# Shaping a minibinder for a RimI-like acetylase

A tyrosine, offering both an aromatic face and a hydrogen-bonding hydroxyl, follows two aspartates, a proline and a glycine in a loop of our target, a ribosomal protein S18 acetylase RimI-like enzyme from Actinomycetes.

Target: MTDVVDLRPITDDDATLLVVATAGNLSWSGQHFTEADVRTRPEFRHYTRLVGSRGDFGFVALRAGVPVGVGWALFLPADDPGYGFVDGAIPEISLWVRADARGSGVGRMLLRRLQHEAVLKRIPKLSLSVEEGNRAARLYAAEGFVPVVGREDDGVMLWSGEAAVGTPRSR

Starting 68-residue minibinder: DDEEIEDLWRQIENAGPEERAELIAQLYRAFRRARREARRRDEDGGDEANRRRRRRRRREEEEEFWEQ

Modelled complex:
Amino acid sequence: MTDVVDLRPITDDDATLLVVATAGNLSWSGQHFTEADVRTRPEFRHYTRLVGSRGDFGFVALRAGVPVGVGWALFLPADDPGYGFVDGAIPEISLWVRADARGSGVGRMLLRRLQHEAVLKRIPKLSLSVEEGNRAARLYAAEGFVPVVGREDDGVMLWSGEAAVGTPRSR
Amino acid sequence: DDEEIEDLWRQIENAGPEERAELIAQLYRAFRRARREARRRDEDGGDEANRRRRRRRRREEEEEFWEQ
């Protein structure tokens, strides 16, 4: 009963959650970025706010009403790129799950929800970046993301939703 | 490296919008290069204990992401 995870759309009230998630995603082995770094550096800050007029979208994962993860898609422009930028018409996705909620499938649930939303909104592609050696690449590959030729060193992968058009809702 | 990253951050703080985009792209590549070099140095030149710690830590980071 208390293990049920619900998803809801991101709203402006989730700004702090996106800062936490961005700082967590940017941490390197032996290198850590603080929430203050994310709030103050434009190259990190652009991950922390959805711009609805741009078409950005995302979801919060909740367990018993408490946020445990977040997945979001941003149409960052070419003059303000993210790690996984391919083209201004292709949104870049990010995923984050709180450490104490890992191991329960929340990340995969968020990823699939983003892909489903892209299909509903008629967005043909999603991009992301995954660092070399990160086993998350296997999750992305299993969910249909493919490395972009010429962008392998940047870890850029692309998903195309054309094969999923008209596919019944999973679960 | 650290000096390159710090230099890029200083340039980004003072850049106009068009210059900023290219500098951000360079910064992201520098971050990834530094991480690749650190991993390669640890794997090639570290002792067995350091290699085991890195393997455990890397696996733990991957498991945390996978099990999200």

Every structure and binding effect here is computed rather than measured. Each round modifies the best design so far, and its substitutions carry forward only if they improve on it.

## Round 1

What are E13→M, A30→G and R57→Y, one in each binder helix, likely to do to binding?

Prediction: Likely diminish it. Neither the start nor this variant can be placed reliably on the target, so contacts offer no explanation. Glycine may destabilize helix 2.

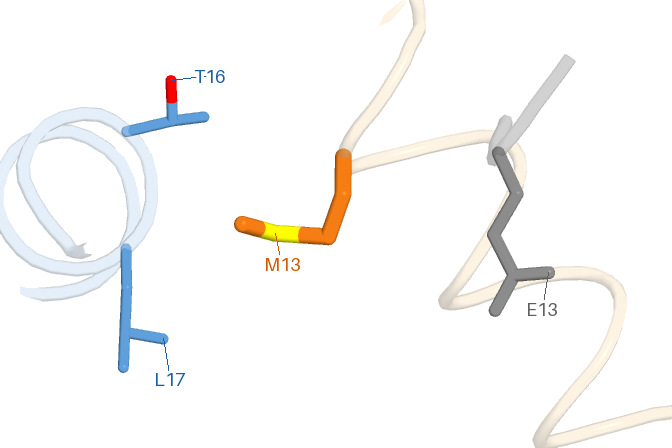
E13→M near target T16 and L17, with the old binder overlaid on the new pose, the old side chain gray, the new orange and target residues blue. In every panel, a dashed line is a polar contact in that particular model; only those that persist from model to model count as bonds in the text.

## Round 2

Would W9→E, in helix 1, tighten or loosen the grip on the target?

Prediction: Tighten it. The binder now adopts a credible pose, where E9 forms a salt bridge with target R41 despite the like charge of nearby target E43. Either adding the charge or removing the bulky ring could be responsible. E9 is kept.

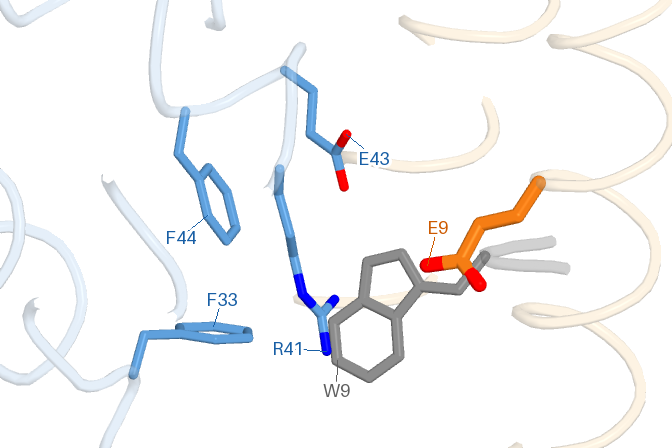
W9→E with target F33, R41, E43 and F44.

## Round 3

Do E9→P, E61→D in helix 3, and E64→I and E67→S in the tail strengthen the binder's hold?

Prediction: No, binding stays roughly where it was. P9 rests against target R41 without the salt bridge, and I64 meets target R102. The pose shifts, bringing binder Q68 onto target Y47 and Y83 while binder W66 leaves target R108 and L139. Gains may offset losses.

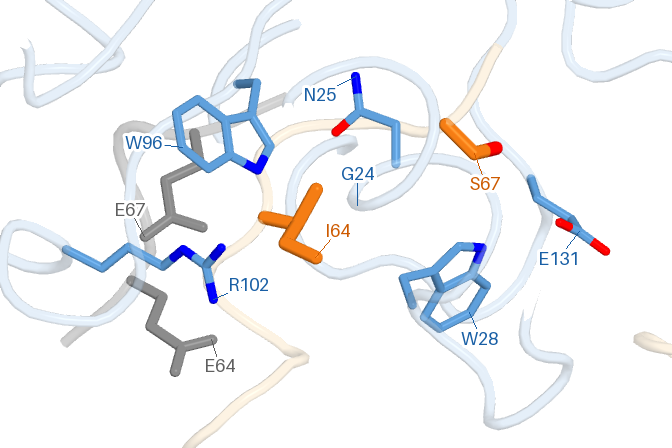
E67→S and E64→I, overlaid near target N25, W28 and R102.

## Round 4

Would Q68→N, at the tail's tip, be a gain or a loss for binding?

Prediction: Neither one. Both amides lack a lasting contact with the target, so shortening the side chain probably matters little.

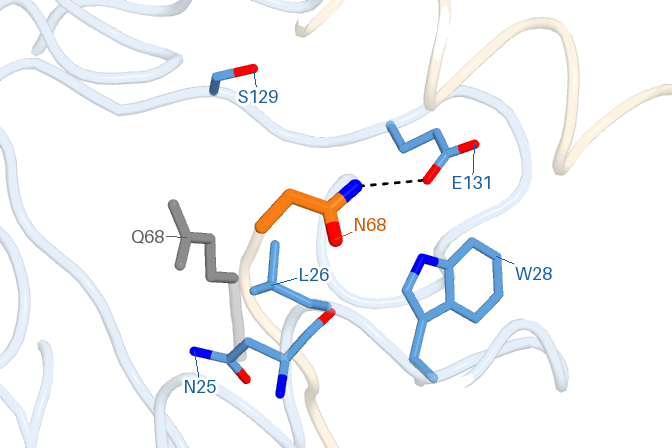
Q68→N, overlaid near target N25, L26 and E131.

## Round 5

Does the helix 2 variant Y28→N bind less or more avidly than the best design so far?

Prediction: Less avidly. Y28 lies against target E43, G82 and Y83, hydrogen-bonding to target H46 and the backbones of E43 and P81. With asparagine the pose becomes uncertain, suggesting that a small amide cannot cover this surface as a ring does.

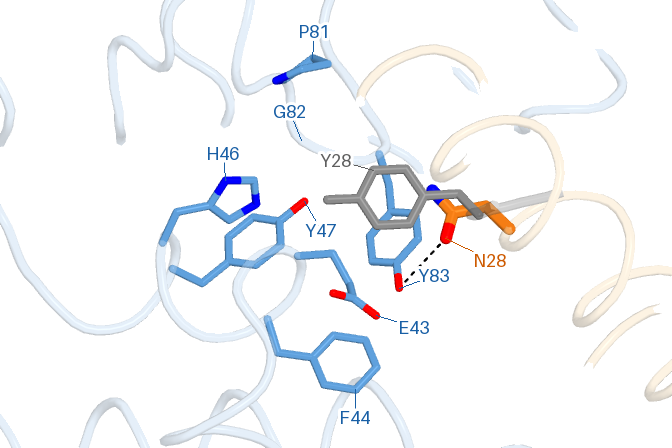
Y28→N with target E43, H46, P81, G82 and Y83.

## Round 6

What are R29→K and R32→T in helix 2, plus E67→K, likely to do to binding?

Prediction: Likely diminish it. R29 pairs with target D154, while R32 hydrogen-bonds to that residue's backbone and to target S129. The variant has no dependable pose. Threonine may be too short to replace R32, though its effect is not isolated.

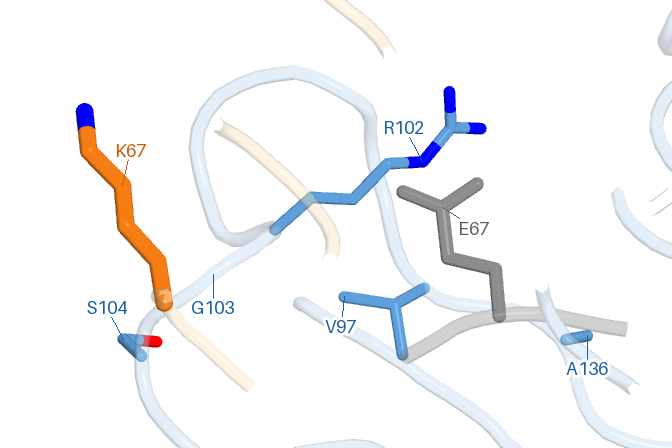
E67→K, overlaid on the earlier pose near target V97, R102 and A136.

## Round 7

Would E9→F, Y28→F, R29→W and the tail substitution F65→H tighten or loosen the grip?

Prediction: Loosen it. The new side chains cannot make the salt bridges to target R41 and D154, and position 28 loses its hydroxyl. Any of these losses might explain why the binder no longer settles into place.

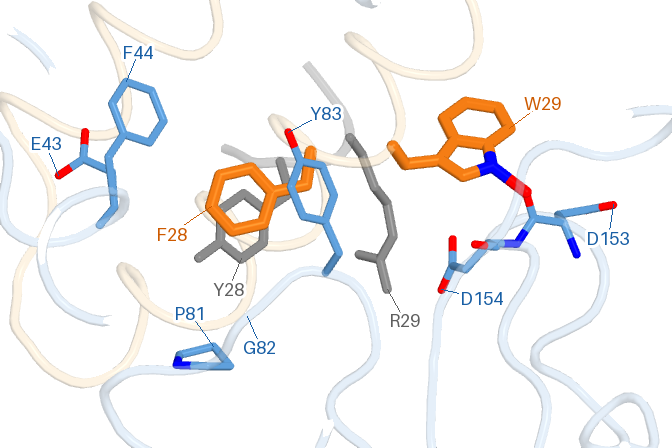
Y28→F and R29→W with target E43, Y83 and D154.

## Round 8

Do R29→E and A34→L in helix 2, with E64→F, strengthen the hold?

Prediction: No, binding gets much weaker. A34 and E64 only graze the target, whereas R29 pairs with target D154. Reversing that charge plausibly brings repulsion, but the variant's placement is too uncertain to tell.

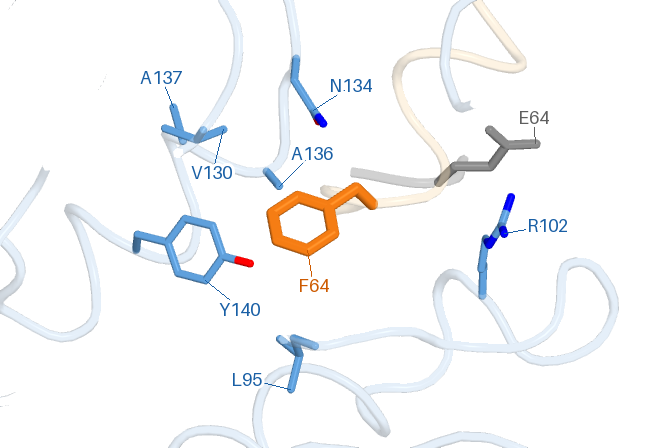
E64→F, overlaid on the earlier pose near target R102, A136 and Y140.

## Round 9

Would P17→M and R35→Q in helix 2, with E61→Q and E64→Q, be a gain or a loss?

Prediction: A loss. Of the replaced residues, only R35 is closely engaged, forming a salt bridge with target E131 and a hydrogen bond to the backbone of target L26. No clear pose survives, and losing that positive charge is a reasonable suspect.

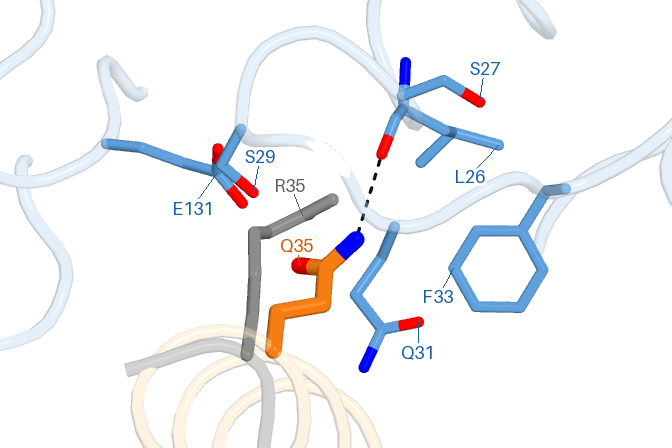
R35→Q with target L26, S29 and E131.

## Round 10

Does the tail variant W66→D bind less or more avidly than the best design so far?

Prediction: About equally avidly. W66 leans on target R108 and L139, while aspartate finds no regular partner. Either that packing is worth little, or a new backbone hydrogen bond between binder R35 and target Q31 compensates. W66 stays.

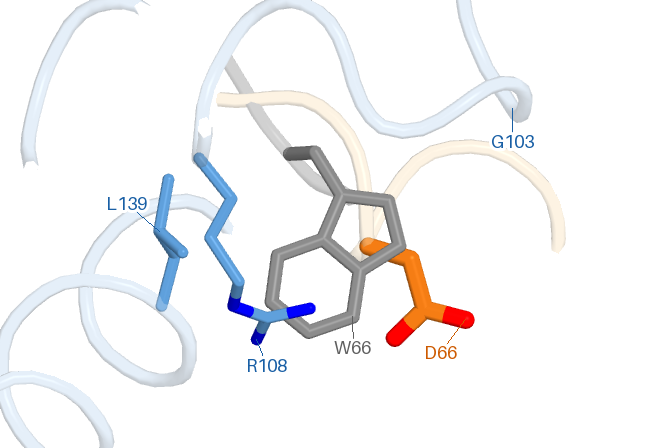
W66→D with target G103, R108 and L139.

## Round 11

What are A21→Q, R32→Y and R39→M in helix 2, plus F65→Y, likely to do to binding?

Prediction: Likely diminish it greatly. A21 sits against target P81, where glutamine may be crowded, and tyrosine may not reproduce R32's hydrogen bonds to target S129 and D154. Without a trustworthy new pose, both remain conjectures.

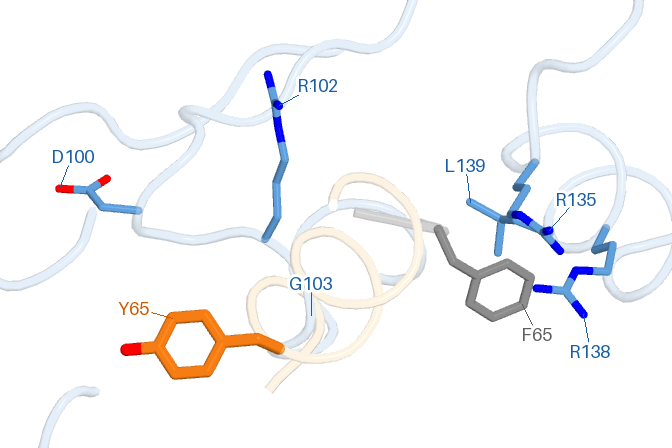
F65→Y, overlaid on the earlier pose near target R102, R135 and L139.

## Round 12

Would R20→F in helix 2, with E62→R and E63→R in the tail, tighten or loosen the grip?

Prediction: Loosen it sharply. Phenylalanine cannot supply R20's hydrogen bond to the backbone of target D79. E62 and E63 brush target R135 and R102 respectively, so arginines there may be repelled. The variant finds no convincing position.

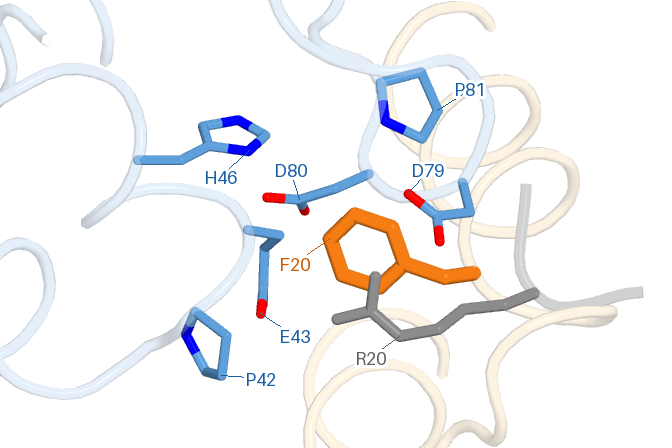
R20→F, overlaid on the earlier pose near target D79, D80 and P81.

## Round 13

Do I24→F in helix 2, W66→F and Q68→Y strengthen the hold?

Prediction: Yes, they strengthen binding greatly. Where I24 meets only target P81, F24 also reaches P42, E43, H46 and D80. The pose shifts: position 66 moves from target R108 and L139 to W28 and N134, and Y68 nestles against target L26, Y47 and Y83, where Q68 had no stable partner.

Broader aromatic packing seems to outweigh the losses, including the salt bridge from binder R29 to target D154. No substitution can be credited alone, and all three are kept.

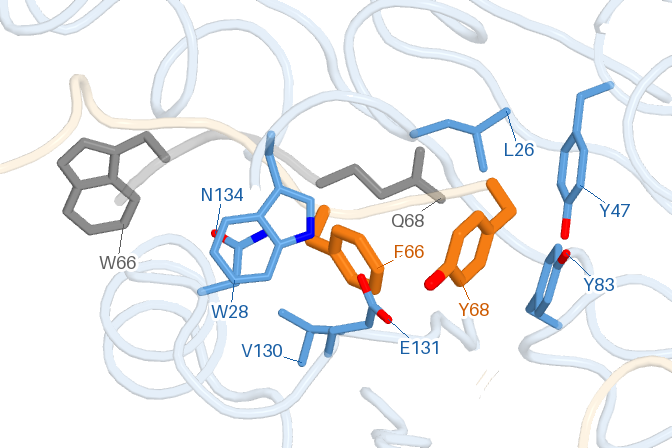
Q68→Y and W66→F, overlaid near target L26, W28, Y47 and Y83.

## Round 14

Would F24→L, R32→Y, R57→Y and F65→Y be a gain or a loss?

Prediction: A large loss. The pose becomes doubtful. Leucine may cover less surface than F24, and tyrosine cannot keep the salt bridge that R32 now makes with target D154. F65's packing against target V97, G107, A136 and L139 could also suffer.

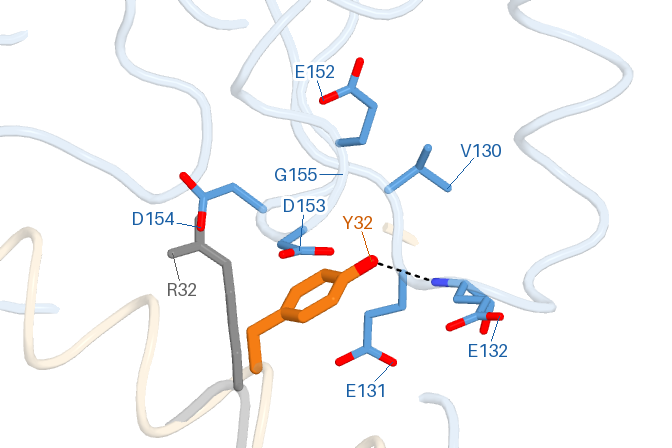
R32→Y with target E131, D153 and D154.

## Round 15

With R35→Y, R56→W in helix 3, F65→V and F66→Y, does the variant bind less or more avidly than the best design so far?

Prediction: Far less avidly. R35's charge no longer complements target E131, valine offers less nonpolar surface than F65, and Y66 adds a hydroxyl to a ring that lay against target W28. Any could contribute, and the new placement is unresolved.

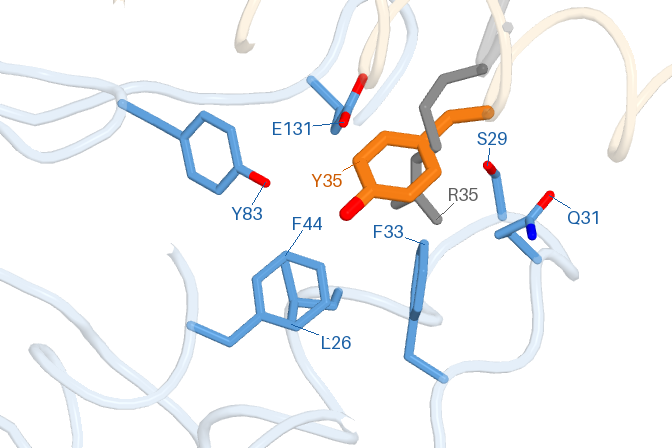
R35→Y with target L26, Q31 and E131.

## Round 16

What are L27→F and A38→G in helix 2, with E64→S and E67→R, likely to do to binding?

Prediction: Likely diminish it greatly. F27 adds target F44 to L27's contact with target E43, but the pose shifts and binder E9 loses its packing. S64 gives up E64's salt bridge with target R102, and R67 gives up E67's contact with target S94. Losses at both ends of the binder appear to outweigh the gains along helix 2.

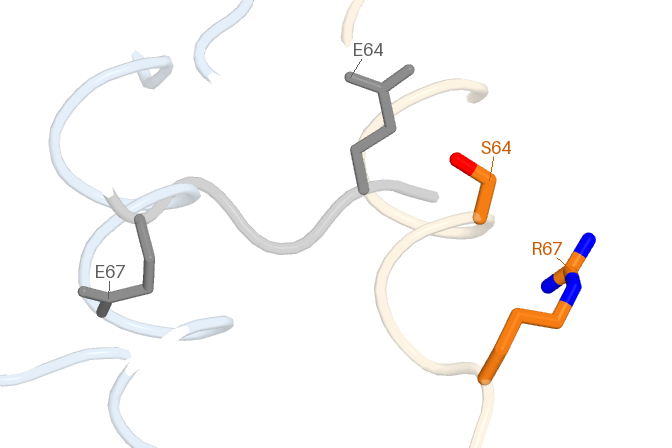
E67→R and E64→S in overlay, with no target residue near enough to draw.

## Round 17

Would Y28→H, E61→Q, F65→Y and E67→V tighten or loosen the grip?

Prediction: Tighten it. E67 rests only on target S94, whereas V67 also fits against target L128, V130 and Y140 and makes a backbone hydrogen bond to N25. Binder E62 gains a salt bridge with target R135. H28 keeps a ring on target P81, G82 and Y83 without tyrosine's hydrogen bonds, Y65 retains only target A136, and Q61 is peripheral.

Matching valine to a largely nonpolar patch may drive the gain, though it is not tested alone. All four substitutions are kept.

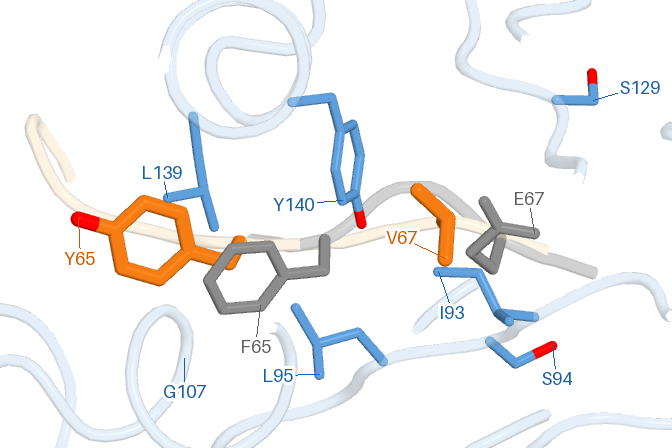
E67→V and F65→Y with target S94, L139 and Y140.

## What this target wants

The best design overall comes from round 17 and is predicted to bind far better than the start, with a confidently modelled interface. It carries W9→E, I24→F, Y28→H, E61→Q, F65→Y, W66→F, E67→V and Q68→Y.

Final design: DDEEIEDLERQIENAGPEERAELFAQLHRAFRRARREARRRDEDGGDEANRRRRRRRRREQEEEYFVY

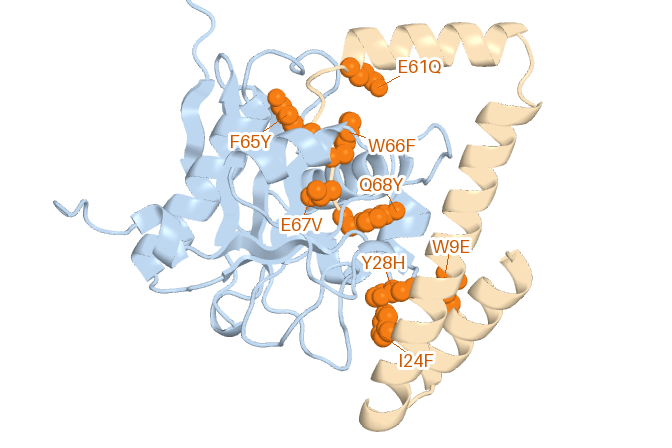
The final complex, with the target pale blue, the binder pale orange and side chains that differ from the start as orange spheres.

Along helix 2, the predictions favor rings flanked by arginines. Binder F24 spans target P42 and P81, while binder H28 and the unvaried F31 meet target Y83. Binder R20 pairs with target D80, R32 with target D154, and R35 and R39 with target E131.

Elsewhere they favor glutamates facing target arginines, with binder E9, E13 and E62 opposite target R41, R45 and R135. In the tail, they favor a small nonpolar residue at 67 between aromatics at 66 and 68, which reach target W28 and Y83.

They argue against a small amide at binder position 28 and a bulky aromatic at 9. More tentatively, because these substitutions come in groups, they disfavor removing the arginines at 20, 32 and 35, adding positive charge to the tail, or putting glycine in helix 2.